# Editing a minibinder against an Acinetobacter DUF4259 protein

The surface this binder covered was strongly acidic. It belongs to a DUF4259 domain-containing protein from Acinetobacter, where aspartates and glutamates spread across several helices and loops, interrupted by aromatic and aliphatic side chains.

Target sequence: MGAWSHEPFGNDTANDWADELEESSDFSIVEKAFNQIIEFAEEYIDADIACEAYAAAEVLAQALGEGTQDDTYTEKIDAWLTKLTIKPNNLLIPKALRALDLLTTQDSELDELWQDSDEYTQWIVNVDELRELLKAKL

Starting design, a helical minibinder of 94 residues: SLLELIRELVKAARKASRRVVDEFGPLSKKTYKRESKKAVEEAIKEFREKHGLSKEELLEKIKKFLREGGKISDESILRLKRIKEIIEEEIKNQ

In silico complex, binder last:
């Protein structure tokens, strides 16, 4: 039931964040999500911030050509990307990679939550896949 | 519906925890969990007042949802379990 989606847009936090993204016309909301988790790099990372950074990394990957998720939960993102008139700045890629590392640390509330589920491995594999897609665009 | 009520509750708690980090910035694990619990307790109280629910009534709705399931994410289930524990503690300490 509640464990059915480990993907970036498989949670309520990410879907609420997508509503904020829809109101923008550039990648500032994506960059903000990366900057927020990076700000917490030396402390405890709230799951809401981590979920948003994970979703933002997926948006960046899709904007650059390929992400990890393509289903009904990403339809808002697909529509948003279709409307955009700009491309993401490649300098966002290092920030996204840092964010992906941070969300899987032992001081990440999101990592703790997924460790309590049967799908921790699937979540880690998806984070790794997303990392590799972004690295390929460096 | 019960699903809609539970989604609203979890969202209120999630927003309460987020306000802690928005207001205070980065915090140690211990401090974050203490302040987040306080913020969530207040959000649960406001939620109950808005919906005219006692602590006992809300707890029973949460237990029913956890037994029956519904369309929410693992993140929201784990948050709901934390909310359940908070309410149980409040009832125990009455």
């Amino acid at each position: 039931m509640g464990a059915w989606s480990h993907e970036p847009f498989g949670n309520d936090t990410a879907n609420d964040w997508a509503d904020e993204l829809e109101e923008s016309s550039d990648f500032s909301i994506v960059e903000k999500a990366f900057n927020q988790i990076i700000e917490f790099a030396e402390e405890y990372i709230d799951a809401d911030i981590a979920c948003e950074a994970y979703a933002a990394a997926e948006v960046l990957a899709q904007a650059l050509g390929e992400g990890t998720q393509d289903d009904t939960y990403t339809e808002k993102i697909d529509a948003w990307l279709t409307k955009l008139t700009i491309k993401p700045n490649n300098l966002l890629i290092p920030k996204a990679l840092r964010a992906l590392d941070l969300l899987t640390t032992q001081d990440s509330e999101l990592d703790e939550l997924w460790q309590d589920s049967d799908e921790y491995t699937q979540w880690i594999v998806n984070v790794d896949e997303l990392r590799e897609l972004l690295k390929a665009k460096l | 519906s019960l699903l809609e009520l539970i989604r609203e509750l979890v969202k209120a708690a999630r927003k309460a925890s987020r306000r802690v980090v928005d207001e205070f910035g980065p915090l140690s694990k211990k401090t974050y969990k203490r302040e987040s619990k306080k913020a969530v307790e207040e959000a649960i109280k406001e939620f109950r007042e808005k919906h005219g629910l006692s602590k006992e009534e809300l707890l029973e709705k949460i237990k029913k949802f956890l037994r029956e399931g519904g369309k929410i994410s693992d993140e929201s289930i784990l948050r709901l379990k934390r909310i359940k524990e908070i309410i149980e503690e409040e009832i125990k300490n009455q």

The binder met this surface with helix 1, the following loop, helix 2, and helix 4 with its approach loop. A script chose the edits, and each mutant was compared with the parent sequence, the best design up to that point. Every structure and binding effect here was computed, and however believable, none was measured.

## L to W at position 27 and E to D at position 75

This mutant was predicted to bind far worse. In the parent sequence, loop residue L27 made a backbone hydrogen bond with target Y44, while E75 in helix 4 hydrogen-bonded to target T13. The mutant had no reliable docking arrangement, so neither the bulky tryptophan nor the shorter acid could be singled out.

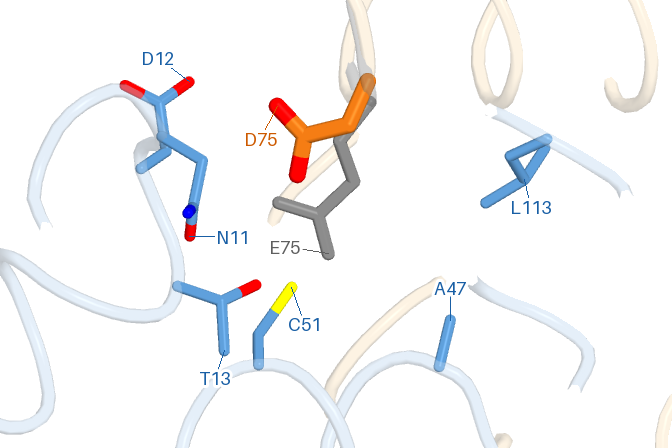
E to D at position 75 near target N11, D12 and T13, with the old side chain gray, the new one orange and target residues blue. Only one of the repeated predictions is pictured each time, with dashes for its possible hydrogen bonds; only those that persist from model to model count as bonds in the text.

## K to H at position 33 and E to S at position 75

The predicted effect was strongly negative. K33 in helix 2 had rested against target Y44 and formed a salt bridge with target E112. Histidine is shorter and usually neutral, so it may have served neither role, although the mutant's uncertain placement left this untested.

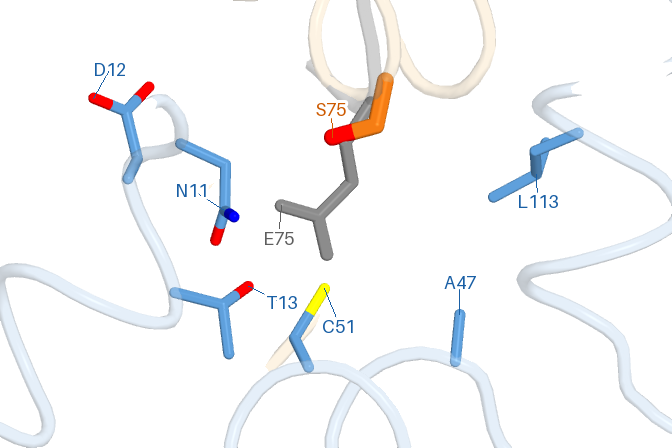
E to S at position 75, overlaid on the earlier design's pose, near target N11, D12 and T13.

## G to E at position 25 and S to N at position 76

Predicted binding was much worse, and no convincing complex emerged. The binder's loop residue G25 had only grazed target F40, and S76 in helix 4 had hydrogen-bonded to target D12. Replacing glycine may have strained the loop while adding an unwelcome acid, but the asparagine could also have contributed.

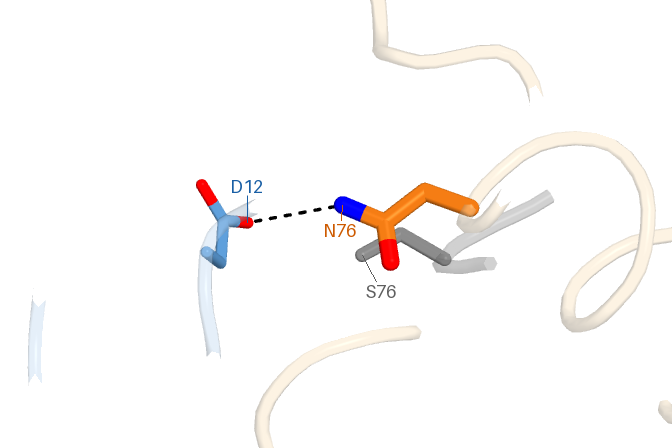
S to N at position 76 beside target D12.

## R to E at position 14 and R to M at position 79

These edits had a large negative predicted effect. R14 in helix 1 had formed salt bridges with target D16 and D48, whereas R79 in helix 4 only brushed the target. The mutant could not be placed with confidence. Reversing a charge between target acids was the likelier cause.

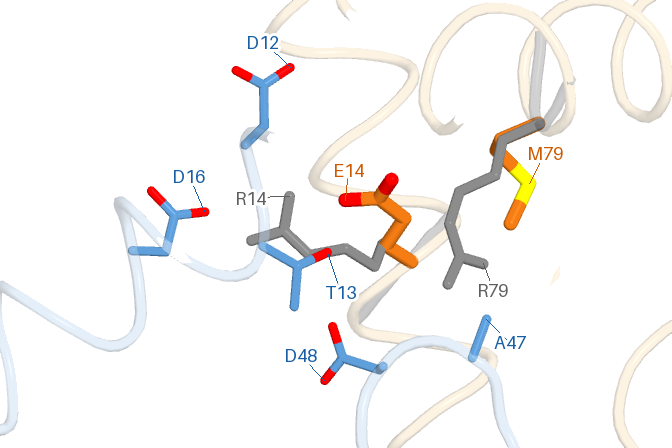
R to E at position 14 and R to M at position 79, overlaid on the earlier design's pose, with target D16, A47 and D48.

## R to E at position 34 and S to D at position 73

The mutant was predicted to bind better and became the parent sequence. Position 34 in helix 2 had no lasting target contact in either form. Loop residue D73 lay against target N11 as the serine had, now with a like charge nearby in target D12, and the binder's S76 lost its hydrogen bond to that aspartate. These contacts did not explain the gain.

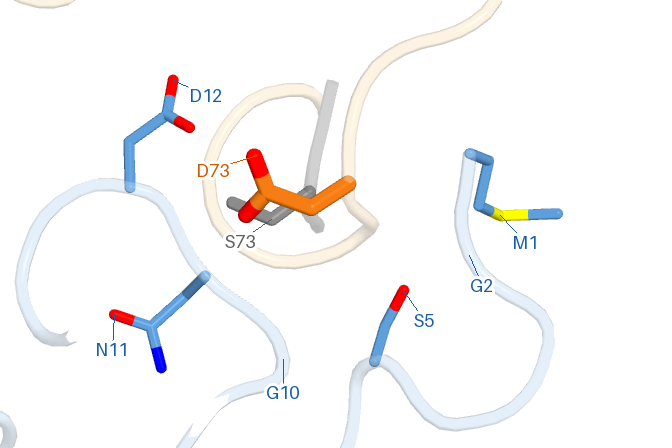
S to D at position 73 near target G10, N11 and D12.

## P to A at position 26 and R to K at position 82

Here the predicted effect was negative. Loop residue P26 had nestled against target E39, F40 and E43, and alanine no longer reached E39. In helix 4, lysine preserved the arginine's contact with target L113 and salt bridge to target D116, while binder L78 gained contact with target W114. Losing proline's shape and rigidity was a plausible cost, though it was not isolated.

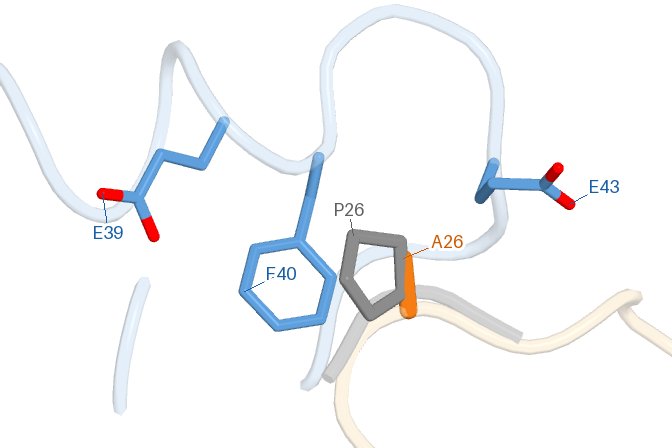
P to A at position 26 with target E39, F40 and E43.

## K to R at position 11 and V to Y at position 21

This pair of helix 1 edits was predicted to bind far worse. Position 11 kept its salt bridge to target D16. V21 had fitted against target F40, D46 and I49, and tyrosine added hydrogen bonds to the backbone of target Y44 and I45. Meanwhile, binder Y32 lost its hold on target E109. The larger ring may have gained local contacts by disturbing the wider fit.

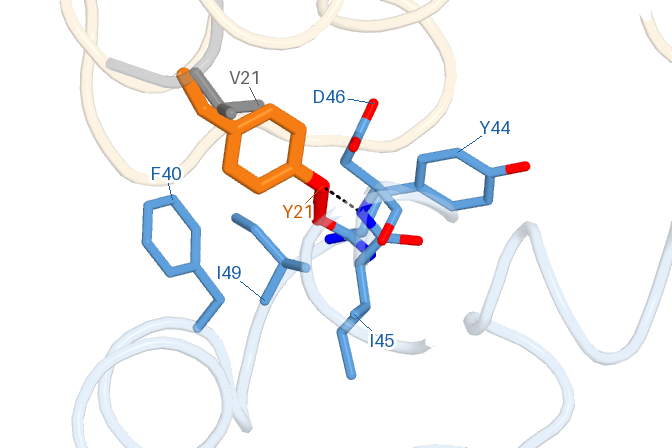
V to Y at position 21 among target F40, Y44, I45, D46 and I49.

## R to M at position 14 and K to F at position 33

A much worse binding prediction followed, with no dependable model of the complex. The edits removed the positive charges that had paired with target D16 and D48 from helix 1, and with target E112 from helix 2. Hydrophobic side chains probably could not compensate at such acidic sites.

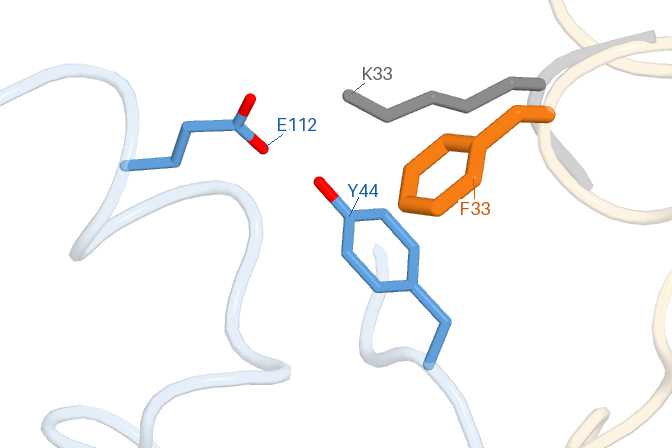
K to F at position 33, overlaid on the earlier design's pose, with target Y44 and E112.

## E to V at position 75

This single edit had a positive predicted effect and was carried forward. In the parent sequence as it then stood, the helix 4 glutamate made only glancing contacts. Valine settled against target N11, L110 and W114. Its branched, nonpolar side chain probably suited that partly hydrophobic patch, which may also be why the earlier aspartate and serine did not rescue their mutants.

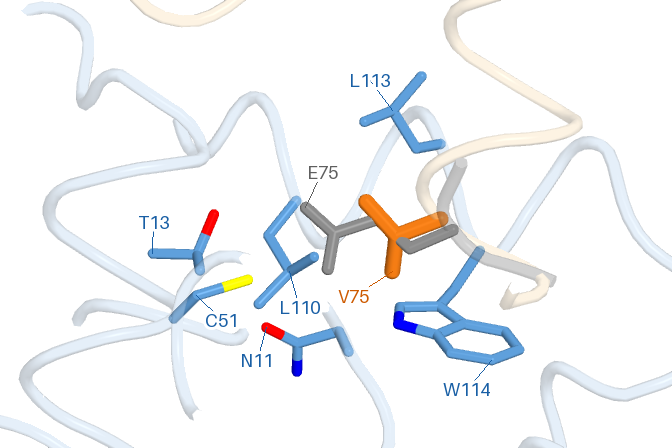
E to V at position 75 with target N11, L110 and W114.

## R to F at position 18 and R to H at position 79

The mutant was predicted to bind much worse. R18 in helix 1 had hydrogen-bonded to target Q36 and formed salt bridges with target D48 and E52. Phenylalanine touched those acids but could offer them neither charge nor hydrogen bonds. Position 79 stayed marginal, so the loss of R18 was the likelier explanation, and a new backbone hydrogen bond between binder D74 and target S5 did not offset it.

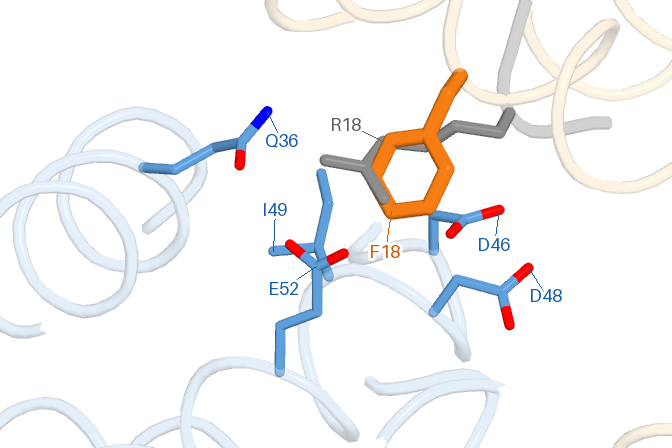
R to F at position 18 with target Q36, D48, I49 and E52.

## R to Y at position 14 and S to A at position 76

The predicted effect was negative. Tyrosine hydrogen-bonded to target D16 and lay against target D48, but the arginine's salt bridges were gone. Alanine gave up a faint contact with target D12, and binder R79 picked up a hydrogen bond to target T13. Together with the glutamate and methionine mutants, this suggested that position 14 needed a positive charge.

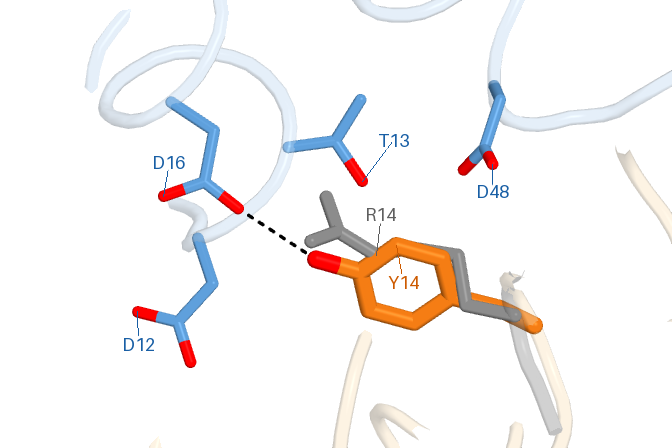
R to Y at position 14 with target D12, T13, D16 and D48.

## L to V at position 78 and R to Q at position 82

With these helix 4 edits, the mutant was predicted to bind worse. L78 had reached target L113, D116 and S117, but valine reached only L113. Glutamine lost the salt bridges that R82 had made with target E109 and D116, and binder V75 slipped away from target N11. Reduced reach and lost charge could both have mattered.

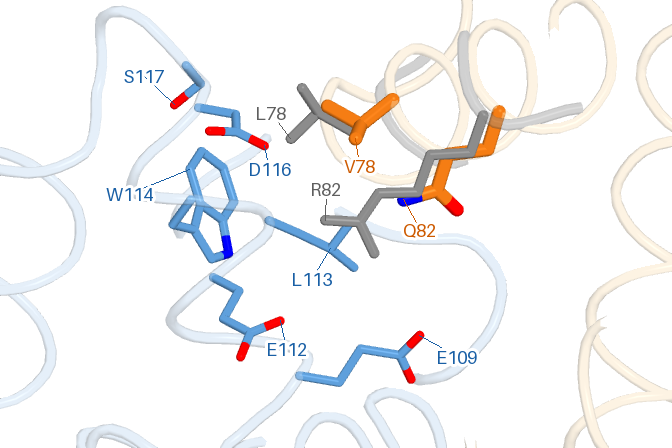
L to V at position 78 and R to Q at position 82 with target E109, L113, D116 and S117.

## Y to S at position 32 and I to G at position 72

Predicted binding became worse. Y32 in helix 2 had leaned on target Y44 and hydrogen-bonded to target D46 and E109, whereas serine scarcely reached Y44. Loop position 72 remained peripheral. Binder S17 and K29 found new contacts, but L27 lost its backbone bond to target Y44 and R7 its salt bridge to target D12. Removing the ring may have shifted the whole interface.

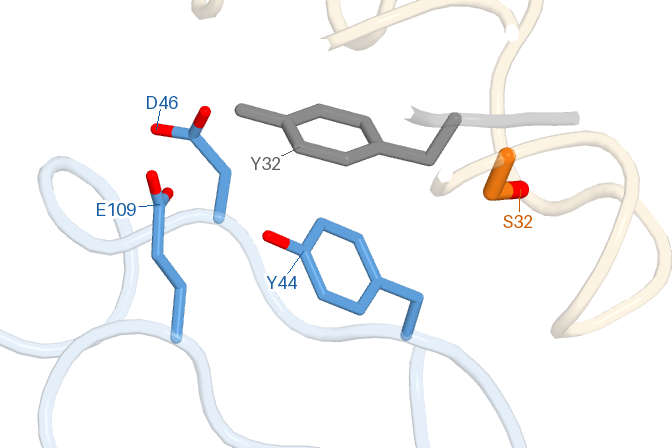
Y to S at position 32 with target Y44, D46 and E109.

## K to R at position 15 and R to K at position 18

These helix 1 swaps preserved charge, yet their predicted effect was negative. Position 15 lost only a fleeting contact with target D16. K18, however, held none of the arginine's contacts with target Q36, D48, I49 and E52, and binder V21, Y32 and L78 also lost contacts. Arginine's longer reach and broad hydrogen-bonding head probably supplied something that both lysine and phenylalanine lacked.

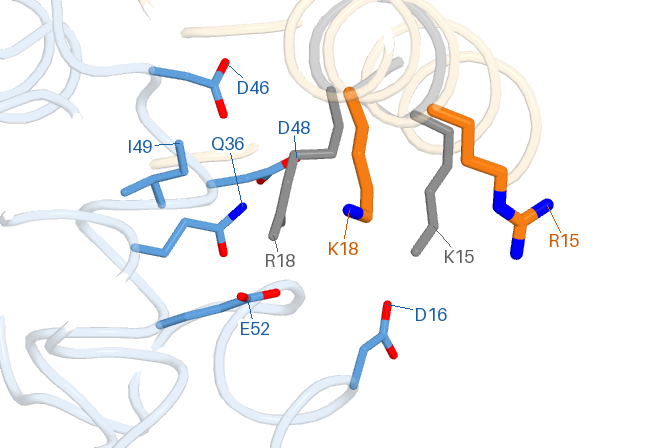
R to K at position 18 and K to R at position 15 with target D16, Q36, D48 and E52.

## P to K at position 26 and Y to F at position 32

This mutant was predicted to bind far worse. Lysine kept the proline's neighbors and added a hydrogen bond to the backbone of target E39. Phenylalanine stayed against target Y44 and D46 but, lacking a hydroxyl, lost the hydrogen bonds to target D46 and E109. Binder K11, V21 and S28 lost contacts too. The serine mutant had lost the same position 32 bonds with a smaller penalty, so a looser loop may have contributed.

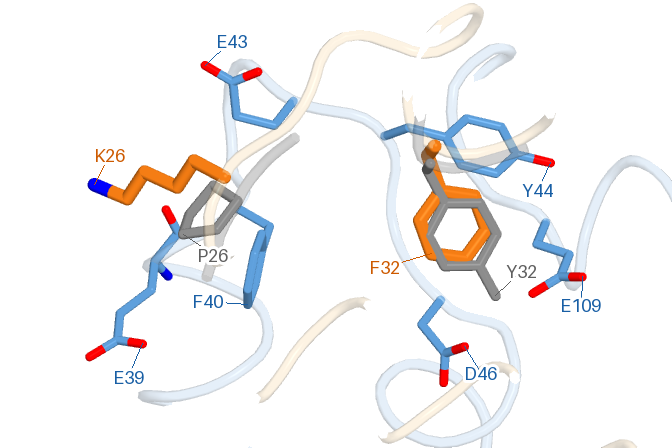
Y to F at position 32 and P to K at position 26 with target E39, F40, Y44, D46 and E109.

## D to G at position 74 and I to R at position 86

The predicted effect of these helix 4 edits was positive, and both were kept. D74 had rested on target W114, which glycine only skimmed, and position 86 made no lasting contact before or after. Binder L78 traded target D116 for W114, R14 gained a salt bridge to target D12, and D73 no longer sat close to that acid. A more positive binder may have suited this surface, but neither edit was tested alone.

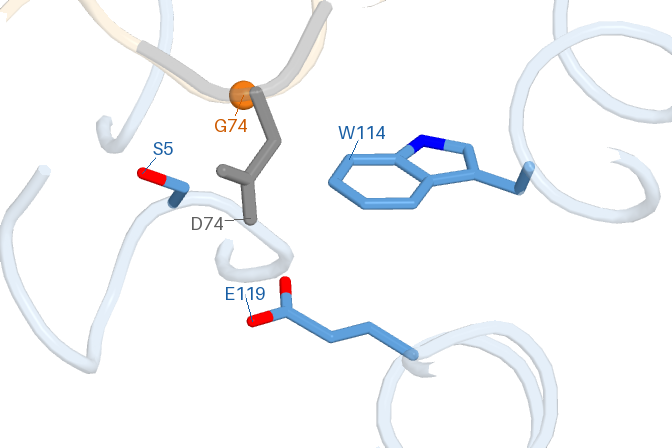
D to G at position 74 with target S5, W114 and E119.

## The resulting design

The best design overall carried R to E at position 34, S to D at position 73, D to G at position 74, E to V at position 75 and I to R at position 86. It was predicted to bind far better than the start, with a confidently modelled interface.

Final sequence: SLLELIRELVKAARKASRRVVDEFGPLSKKTYKEESKKAVEEAIKEFREKHGLSKEELLEKIKKFLREGGKIDGVSILRLKRIKERIEEEIKNQ

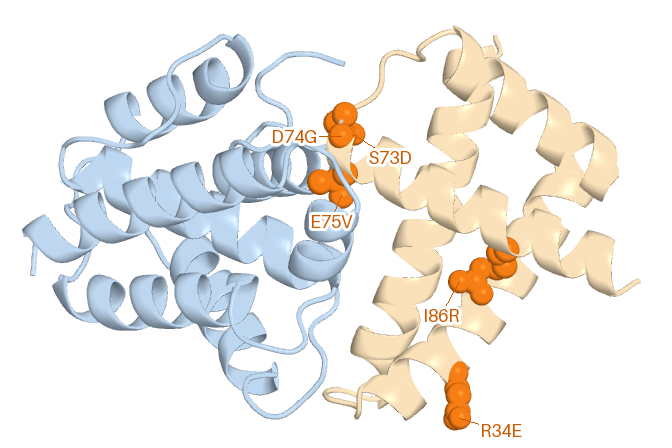
The whole final complex, with the target pale blue, the binder pale orange and the side chains that differ from the start as orange spheres.

## What this target wants from a binder

The predictions favored positive side chains facing the target's acids, especially binder R14 against target D12, D16 and D48, and binder R18 against target D48 and E52. Binder R7, K11, K29, K33 and R82 extended that pairing to target D12, D16, E112 and D116.

Between the charges, they favored a close fit: compact V21 and rigid P26 by target F40, and Y32 with its ring on target Y44 and its hydroxyl toward target D46 and E109. Nonpolar V75 and L78 suited the target's L110, L113 and W114 patch. Only the valine at position 75 was tested alone, so the other preferences rest on paired edits and modelled contacts.

The predictions argued against neutralizing or reversing the binder's key charges, substituting lysine at position 18, enlarging position 21, shortening positions 32 or 78, and altering the loop at positions 25 to 27.